Side-chain replacements in an antibody Fv designed against Cas2

Target, CRISPR-associated endoribonuclease Cas2: MFVLVTYDVNITSPLGQNRLRQVAKTCLNYGKRVQNSVFECVLTEAQFVLLKDKLSEIISQSDDSICFYKLGNNWKRHVERIGKDTSVDVTDVLIL

Starting Fv, numbered sequentially along each chain: VH: EVQLVESGGDLVKPGGSLKLSCAASRFTIRSYAMSWVRQTPDKRLEWVATIISTSYGTYYPDSVKGRFTISRDNAKNTLYLQMSSLRSEDTAMYYCARNDGVAMDYWGQGTSVTVSS VL: DVVMTQTPLSLPVSLGDQASISCRSSQSLQNPYGVNFLHWYLQKPGQSPKVLMYKASNRASGVSDRFSGSGSGTDFTLKISRVEAEDLGVYFCSQSLDVQVTFGAGTKLELK

This is the structural model for those sequences.
Amino acid sequence: MFVLVTYDVNITSPLGQNRLRQVAKTCLNYGKRVQNSVFECVLTEAQFVLLKDKLSEIISQSDDSICFYKLGNNWKRHVERIGKDTSVDVTDVLIL
Amino acid sequence: EVQLVESGGDLVKPGGSLKLSCAASRFTIRSYAMSWVRQTPDKRLEWVATIISTSYGTYYPDSVKGRFTISRDNAKNTLYLQMSSLRSEDTAMYYCARNDGVAMDYWGQGTSVTVSS
Amino acid sequence: DVVMTQTPLSLPVSLGDQASISCRSSQSLQNPYGVNFLHWYLQKPGQSPKVLMYKASNRASGVSDRFSGSGSGTDFTLKISRVEAEDLGVYFCSQSLDVQVTFGAGTKLELK
């Protein structure tokens, strides 16, 4: 299944930067980073369950927000990009 | 450093039962898949069970399905393998392993199970 | 089931040699984003297995840069640039494409 993961985190602190690094590392096991805190993943059902539990432990329940958008088979036709292509395979924070 | 310590291995007769335990320390098993892997006398590795971190998903190969049950107690930070209807081919060193969604990144020292008349 | 085939099964070496171990899978281990679910484990004598490489080419924490992994899809290689005594043992490749995990038969790296 295709899943878009979006992560809202404040990276002006080292703690937020570290959480984003860990979220990126986890998501990159199954996909690619398309923006600083946006990831495209391909997952089996078991992998998706594990991903959700892992990310739930990493994020700050009080300060962060994470969303999982389960995408259909033809989702790429509904994505448009303007500006720089930021699709990269890294686990670090890109805008430090 | 992550530690996994298996216990409960024993000599049992065919048709017998045995429950293995794996105590985890320096991490919490809640957000990891946990697995059992056995090493048979010929030194081959065979995966025997996985429990997904939410505990509603358990998985087994056909060789042990219906005879083995993986479970965990997150409050005790402990993984279990209940084995029943044991056969001589179940003779192995049983390892507990942490599964990070990619690889088994930490393994215990193993506990020995011998099934013999 | 995904069958993993390792070659050679025994690899005698002298210290300082370069070593190369092959692993082949019966089906592609690569997902649509190019991630290869192929891992390497080292079991030193008298010890349990320990993760050496994950996702084909990534070294586990504390693993020397003398180890390198390559390959994709169905064909993978582990290389050791200069064999040291602590590298001796049995190397297993493994796949984790889904929940079912399978292992190669192992390659014993041993002194001549």

All structures and effects on binding reported here came from a structure prediction model, not from laboratory measurement.

(1) The first variant combined VH Y56K/VL D98T. In the starting design, the initial lead, VH Y56 in CDR-H2 rested against target V49, while VL D98 in CDR-L3 touched and hydrogen-bonded to target T44. The pair was predicted to impair binding severely. No reliable complex emerged, and the effects of losing the ring and the carboxylate could not be separated.

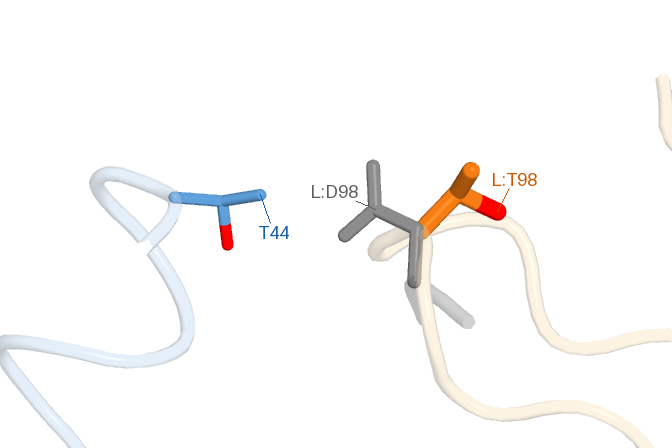
VL D98T beside target T44, with the old side chain gray, the new one orange and the target blue. Each close-up shows one of several predicted models, with close polar atoms joined by dashes; the description keeps to bonds found in a majority of the models.

(2) VH S31A removed the hydroxyl from a CDR-H1 serine that lay against target E57 and hydrogen-bonded to it. The variant scored about level with the current lead and was not kept. Alanine still touched E57, suggesting that the hydrogen bond added little, as is common where water can substitute.

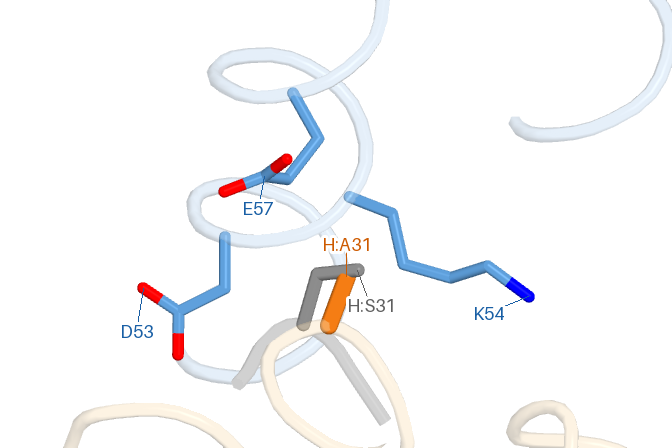
VH S31A with target D53, K54 and E57.

(3) In CDR-H3, VH D100N neutralized an aspartate that only grazed target L50. It underperformed the current lead in silico and was dropped. The asparagine made marginal contact with target N29 instead. The negative charge may have been useful, but such faint contacts did not explain the result.

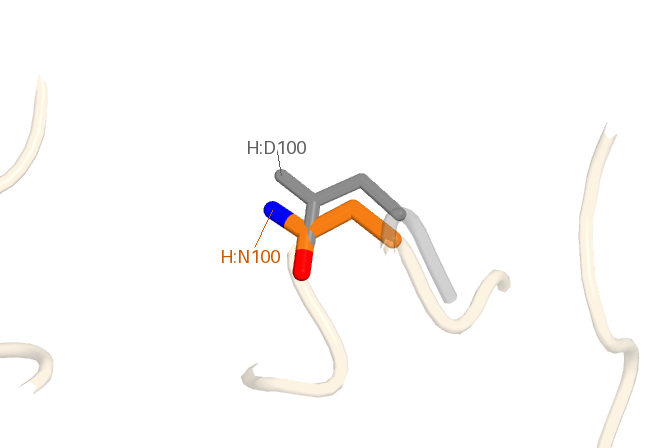
VH D100N, with no target residue near enough to be drawn.

(4) VH Y56R/VL F37V replaced two aromatic residues: the tyrosine against target V49 and a CDR-L1 phenylalanine against target Y30. This variant was expected to be a much weaker binder than the current lead. It could not be placed confidently on the target, and the loss of either ring might have been responsible.

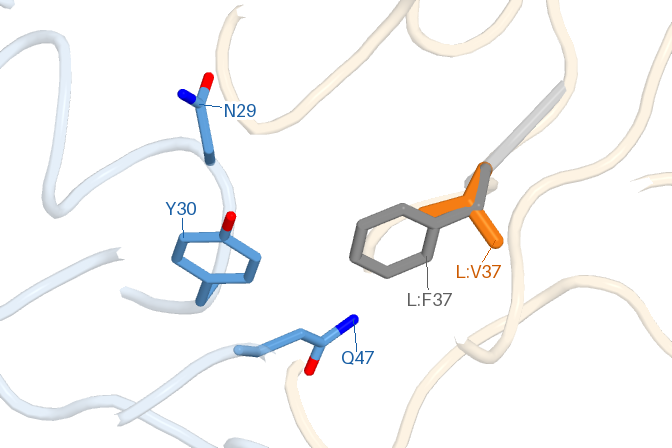
VL F37V, superimposed on the earlier design's pose, with target N29, Y30 and Q47.

(5) VH A33W/VH T54S enlarged a CDR-H1 alanine that contacted target L50 and trimmed a CDR-H2 threonine that brushed target D53. The combination scored far below the current lead, and its binding geometry was uncertain. Tryptophan may have crowded a space suited to a methyl group, although neither replacement was tested alone.

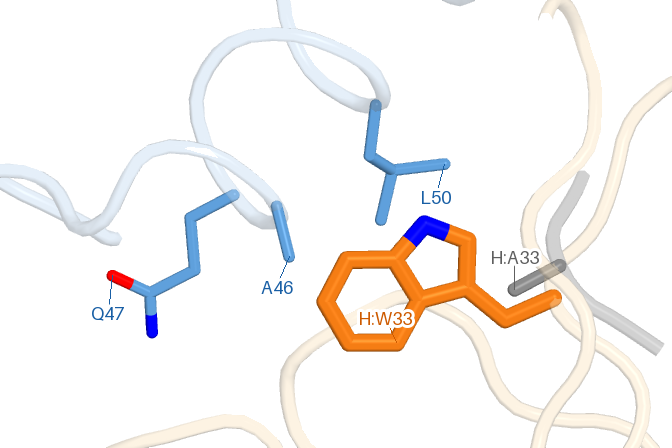
VH A33W with target A46, Q47 and L50.

(6) VL F37L exchanged the ring lying against target Y30 for a branched aliphatic side chain. This replacement was predicted to impair binding greatly, and no dependable complex was obtained. Hydrophobicity alone was apparently insufficient. A need for a flat aromatic surface beside Y30 would also fit the earlier variant containing valine here.

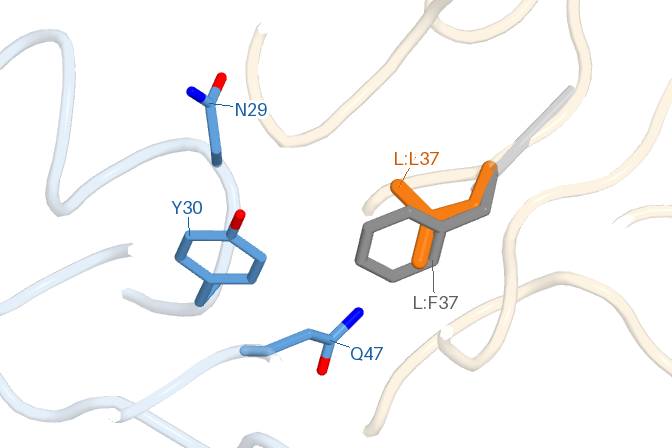
VL F37L with target N29, Y30 and Q47.

(7) VL L97F altered a CDR-L3 residue whose backbone hydrogen-bonded to target Q47. The variant underperformed the current lead by a wide margin in silico, leaving its contacts unresolved. Because phenylalanine offers the same backbone groups, the original contact did not explain the loss, though the larger side chain may have distorted the loop.

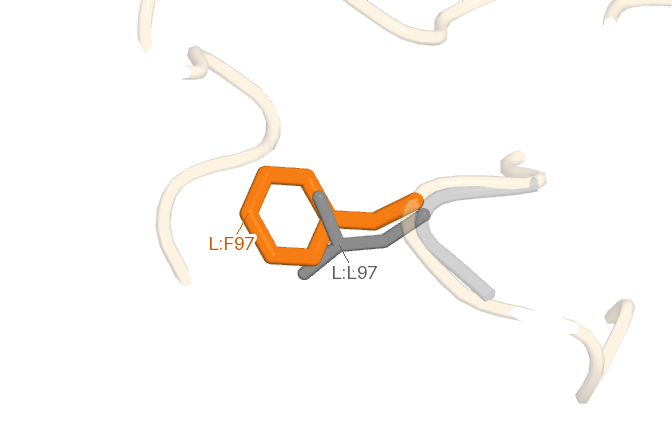
VL L97F, with no target residue within drawing distance.

(8) VL D98E added a methylene group to the aspartate that hydrogen-bonded to target T44. A far weaker binder than the current lead was expected, with no well-defined pose. Since the charge was preserved, the contact with this target loop probably depended on side-chain length.

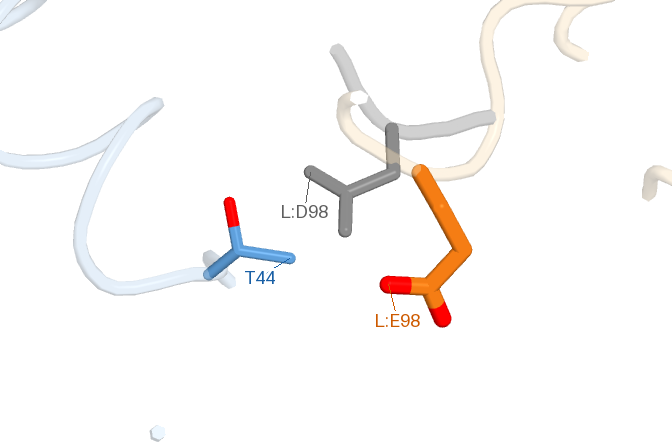
VL D98E beside target T44.

(9) VH T54D put a carboxylate in place of the threonine that lightly touched target D53. It scored well below the current lead and gave no trustworthy pose. Repulsion between the neighboring aspartates was one plausible cause, and loss of the threonine hydroxyl was another.

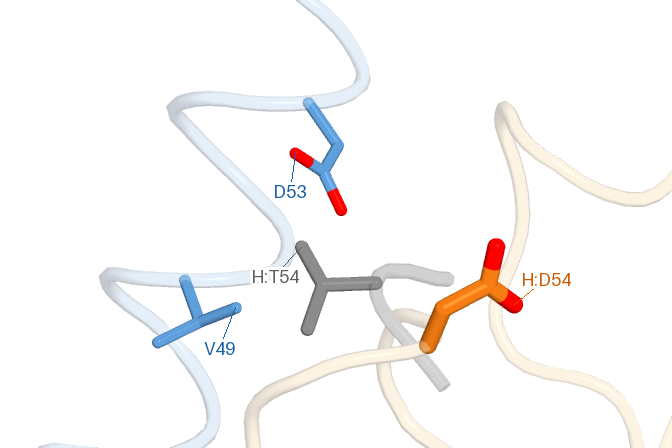
VH T54D with target V49 and D53.

(10) VH T54L/VL D98N placed a nonpolar residue at the edge of target D53 and converted the partner of target T44 to an amide. Together they were predicted to impair binding sharply. The interface could not be modelled reliably. Leucine may have been a poor neighbor for a carboxylate, or the VL position may have needed its charge.

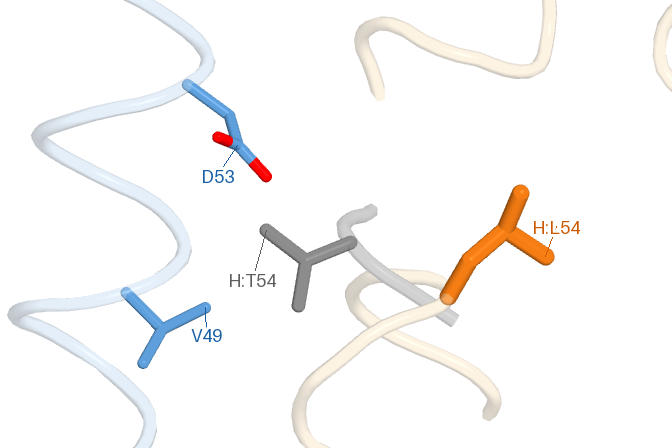
VH T54L, overlaid on the earlier design's pose, with target V49 and D53.

(11) VH T54V swapped the threonine hydroxyl for a methyl group at the same glancing contact with target D53. In silico, the variant heavily underperformed the current lead, and its placement was uncertain. Valine nearly matches threonine in shape, so the hydroxyl appeared to matter despite the sparse contact. The earlier serine had kept that group but was accompanied by VH A33W.

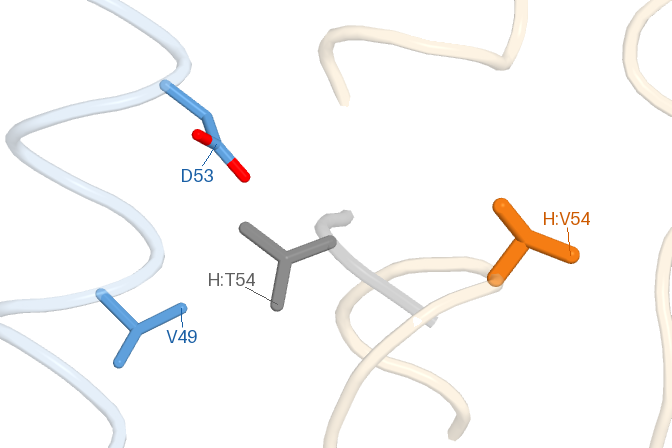
VH T54V, superimposed on the earlier design's pose, with target V49 and D53.

(12) VH S53G/VL F37L removed a CDR-H2 side chain that touched and hydrogen-bonded to target D53, and again replaced the ring against target Y30. The variant scored far below the current lead, without a credible complex. VL F37L had done likewise alone, so the effect of the glycine remained unknown.

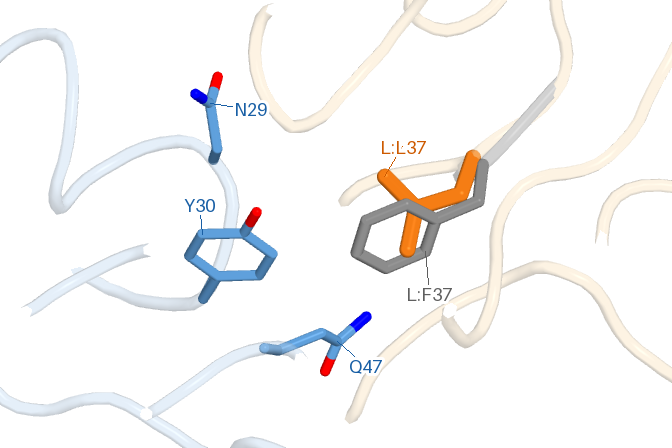
The VL F37L replacement with target N29, Y30 and Q47.

(13) VH S31T/VH D100V introduced branched side chains at the serine bonded to target E57 and the aspartate that skimmed target L50. The result was expected to be a much weaker binder, and new contacts could not be assigned. Both variants lacking the VH D100 charge had now fared poorly, although the threonine could also have contributed here.

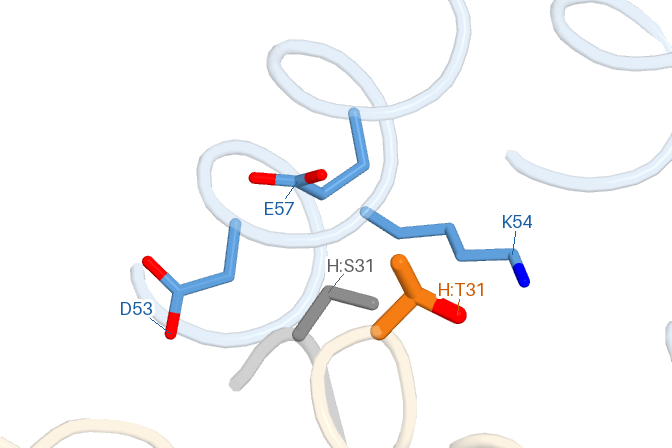
VH S31T with target D53, K54 and E57.

(14) VH I52S substituted a small polar residue for the CDR-H2 isoleucine resting on target V49. This variant outperformed the starting design in silico and became the current lead. The serine contacted target D53 and hydrogen-bonded to it. VH T54 gained its own hydrogen bond to D53 and a contact with target E57, while the VH D100 backbone bonded to target N29. Packing was lost between VH S31 and E57, and between VH A33 and target L50. The smaller residue probably let the loop settle against the acidic face of the target helix, where hydroxyls suit a carboxylate.

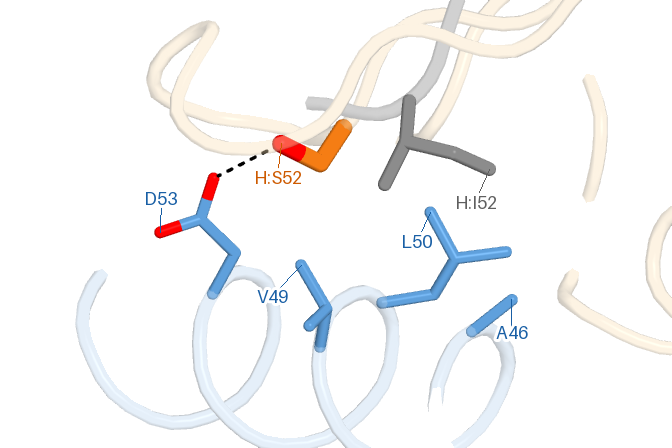
VH I52S with target A46, V49, L50 and D53.

(15) VL N31D charged a CDR-L1 asparagine that, in the current lead, made only faint contact with target Y30 and V42. It was predicted to impair binding markedly and yielded no reliable pose. In the starting design, this amide had hydrogen-bonded to the Y30 backbone. Aspartate cannot act as a side-chain donor and may have been costly to bury there.

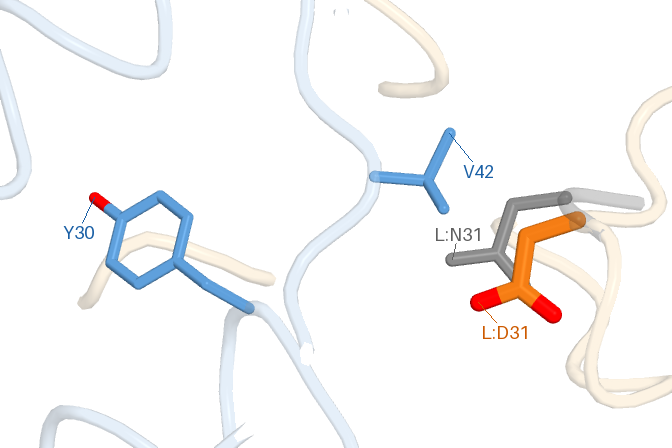
VL N31D with target Y30 and V42.

(16) VH R30Y replaced a CDR-H1 arginine that formed a salt bridge with target E57. The variant scored far below the current lead. Tyrosine lay against E57 and hydrogen-bonded to it, but VH T54 lost its E57 contact and the VH D100 backbone lost its bond to target N29. A neutral hydrogen bond apparently could not make up for the charge pair and these other losses.

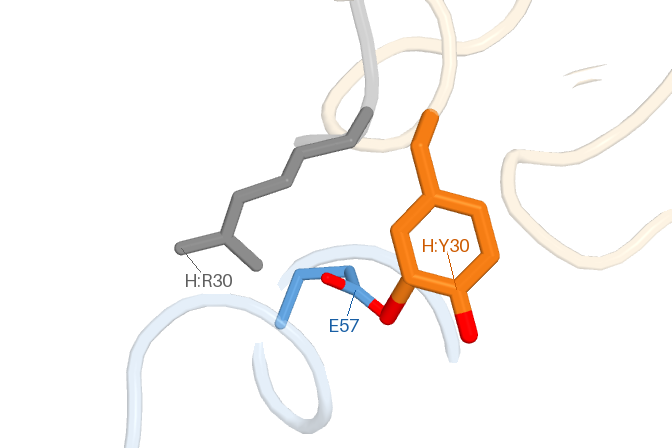
VH R30Y beside target E57.

(17) VH G101D added a side chain to a CDR-H3 glycine whose backbone hydrogen-bonded to target Y30. The replacement was predicted to improve binding and joined VH I52S in the current lead. The aspartate fitted against target T26, N29 and K54, forming a hydrogen bond with N29 and a salt bridge with K54. VH D100 traded its backbone bond to N29 for a salt bridge with target K25, and VH V102 gained contact with Y30. The benefit likely came from filling unused space with a charge complementary to the nearby lysines.

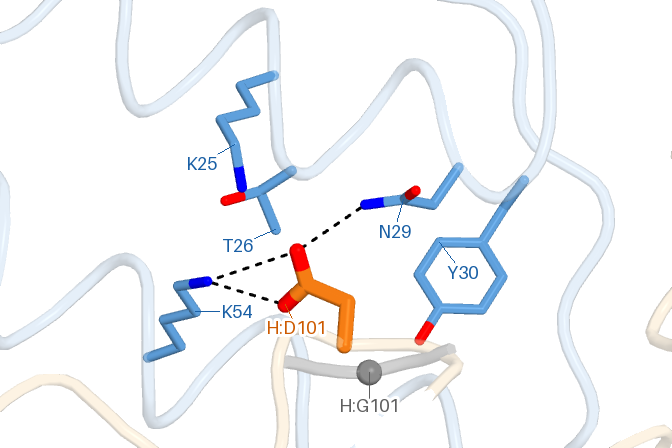
VH G101D with target K25, T26, N29, Y30 and K54.

(18) VH S53N/VL V35I enlarged a serine that touched target D53 and bonded to it through the backbone, along with a CDR-L1 valine that scarcely reached target N29. The variant scored above the current lead and succeeded it. The asparagine kept the D53 interactions and reached target K54, the isoleucine lay against target Y30 and G31, and VH Y56 gained contact with D53. Fuller packing was the probable cause, but neither replacement could be credited individually.

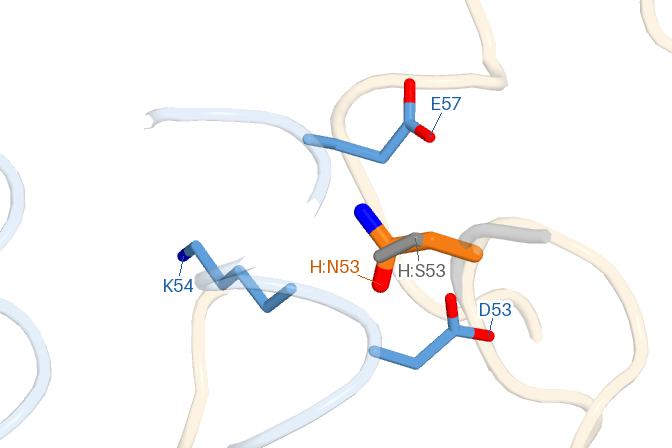
VH S53N with target D53, K54 and E57.

The best design carried VH I52S/VH S53N/VH G101D/VL V35I. Its interface was modelled with confidence, and it was expected to be a much stronger binder than the starting Fv.

Final design: VH: EVQLVESGGDLVKPGGSLKLSCAASRFTIRSYAMSWVRQTPDKRLEWVATISNTSYGTYYPDSVKGRFTISRDNAKNTLYLQMSSLRSEDTAMYYCARNDDVAMDYWGQGTSVTVSS VL: DVVMTQTPLSLPVSLGDQASISCRSSQSLQNPYGINFLHWYLQKPGQSPKVLMYKASNRASGVSDRFSGSGSGTDFTLKISRVEAEDLGVYFCSQSLDVQVTFGAGTKLELK

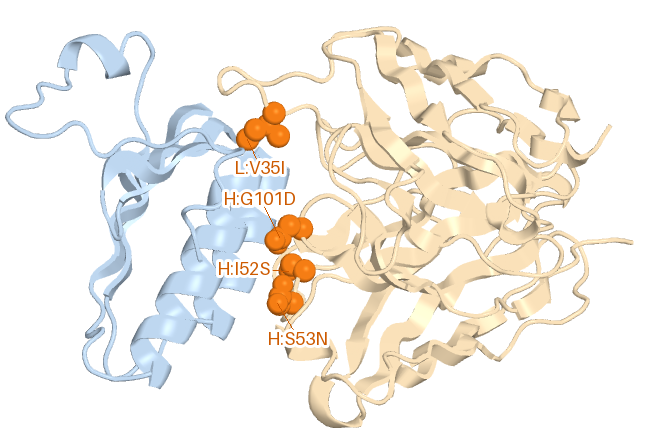
The final complex, with the target pale blue, the binder pale orange and side chains differing from the start as orange spheres.

Overall, the predictions favored neutral polar side chains facing target D53, supplied by VH S52, N53 and T54, with VH Y56 and Y59 covering the nonpolar target residues A46, V49 and L50. They favored aspartates at VH 100 and 101, opposite target K25 and K54, and arginine over tyrosine at VH 30, beside target E57. Around target Y30, the preferred design combined aromatic VL F37 with aliphatic VL I35 and VH V102 and the amide of VL N31. VL D98 suited target T44, and the VL L97 backbone held target Q47. VL Y33 and VL K55 hydrogen-bonded to target E40 and N29, respectively, but were never varied.

The predictions disfavored removing the ring at VL 37, enlarging VL L97 or D98, placing an acid at VL 31 or VH 54, making VH 54 nonpolar, and neutralizing VH D100. The VH S31 hydroxyl appeared dispensable. The favored approach was to preserve the close VL contacts while matching the VH loops to the polar and charged residues of the target helices.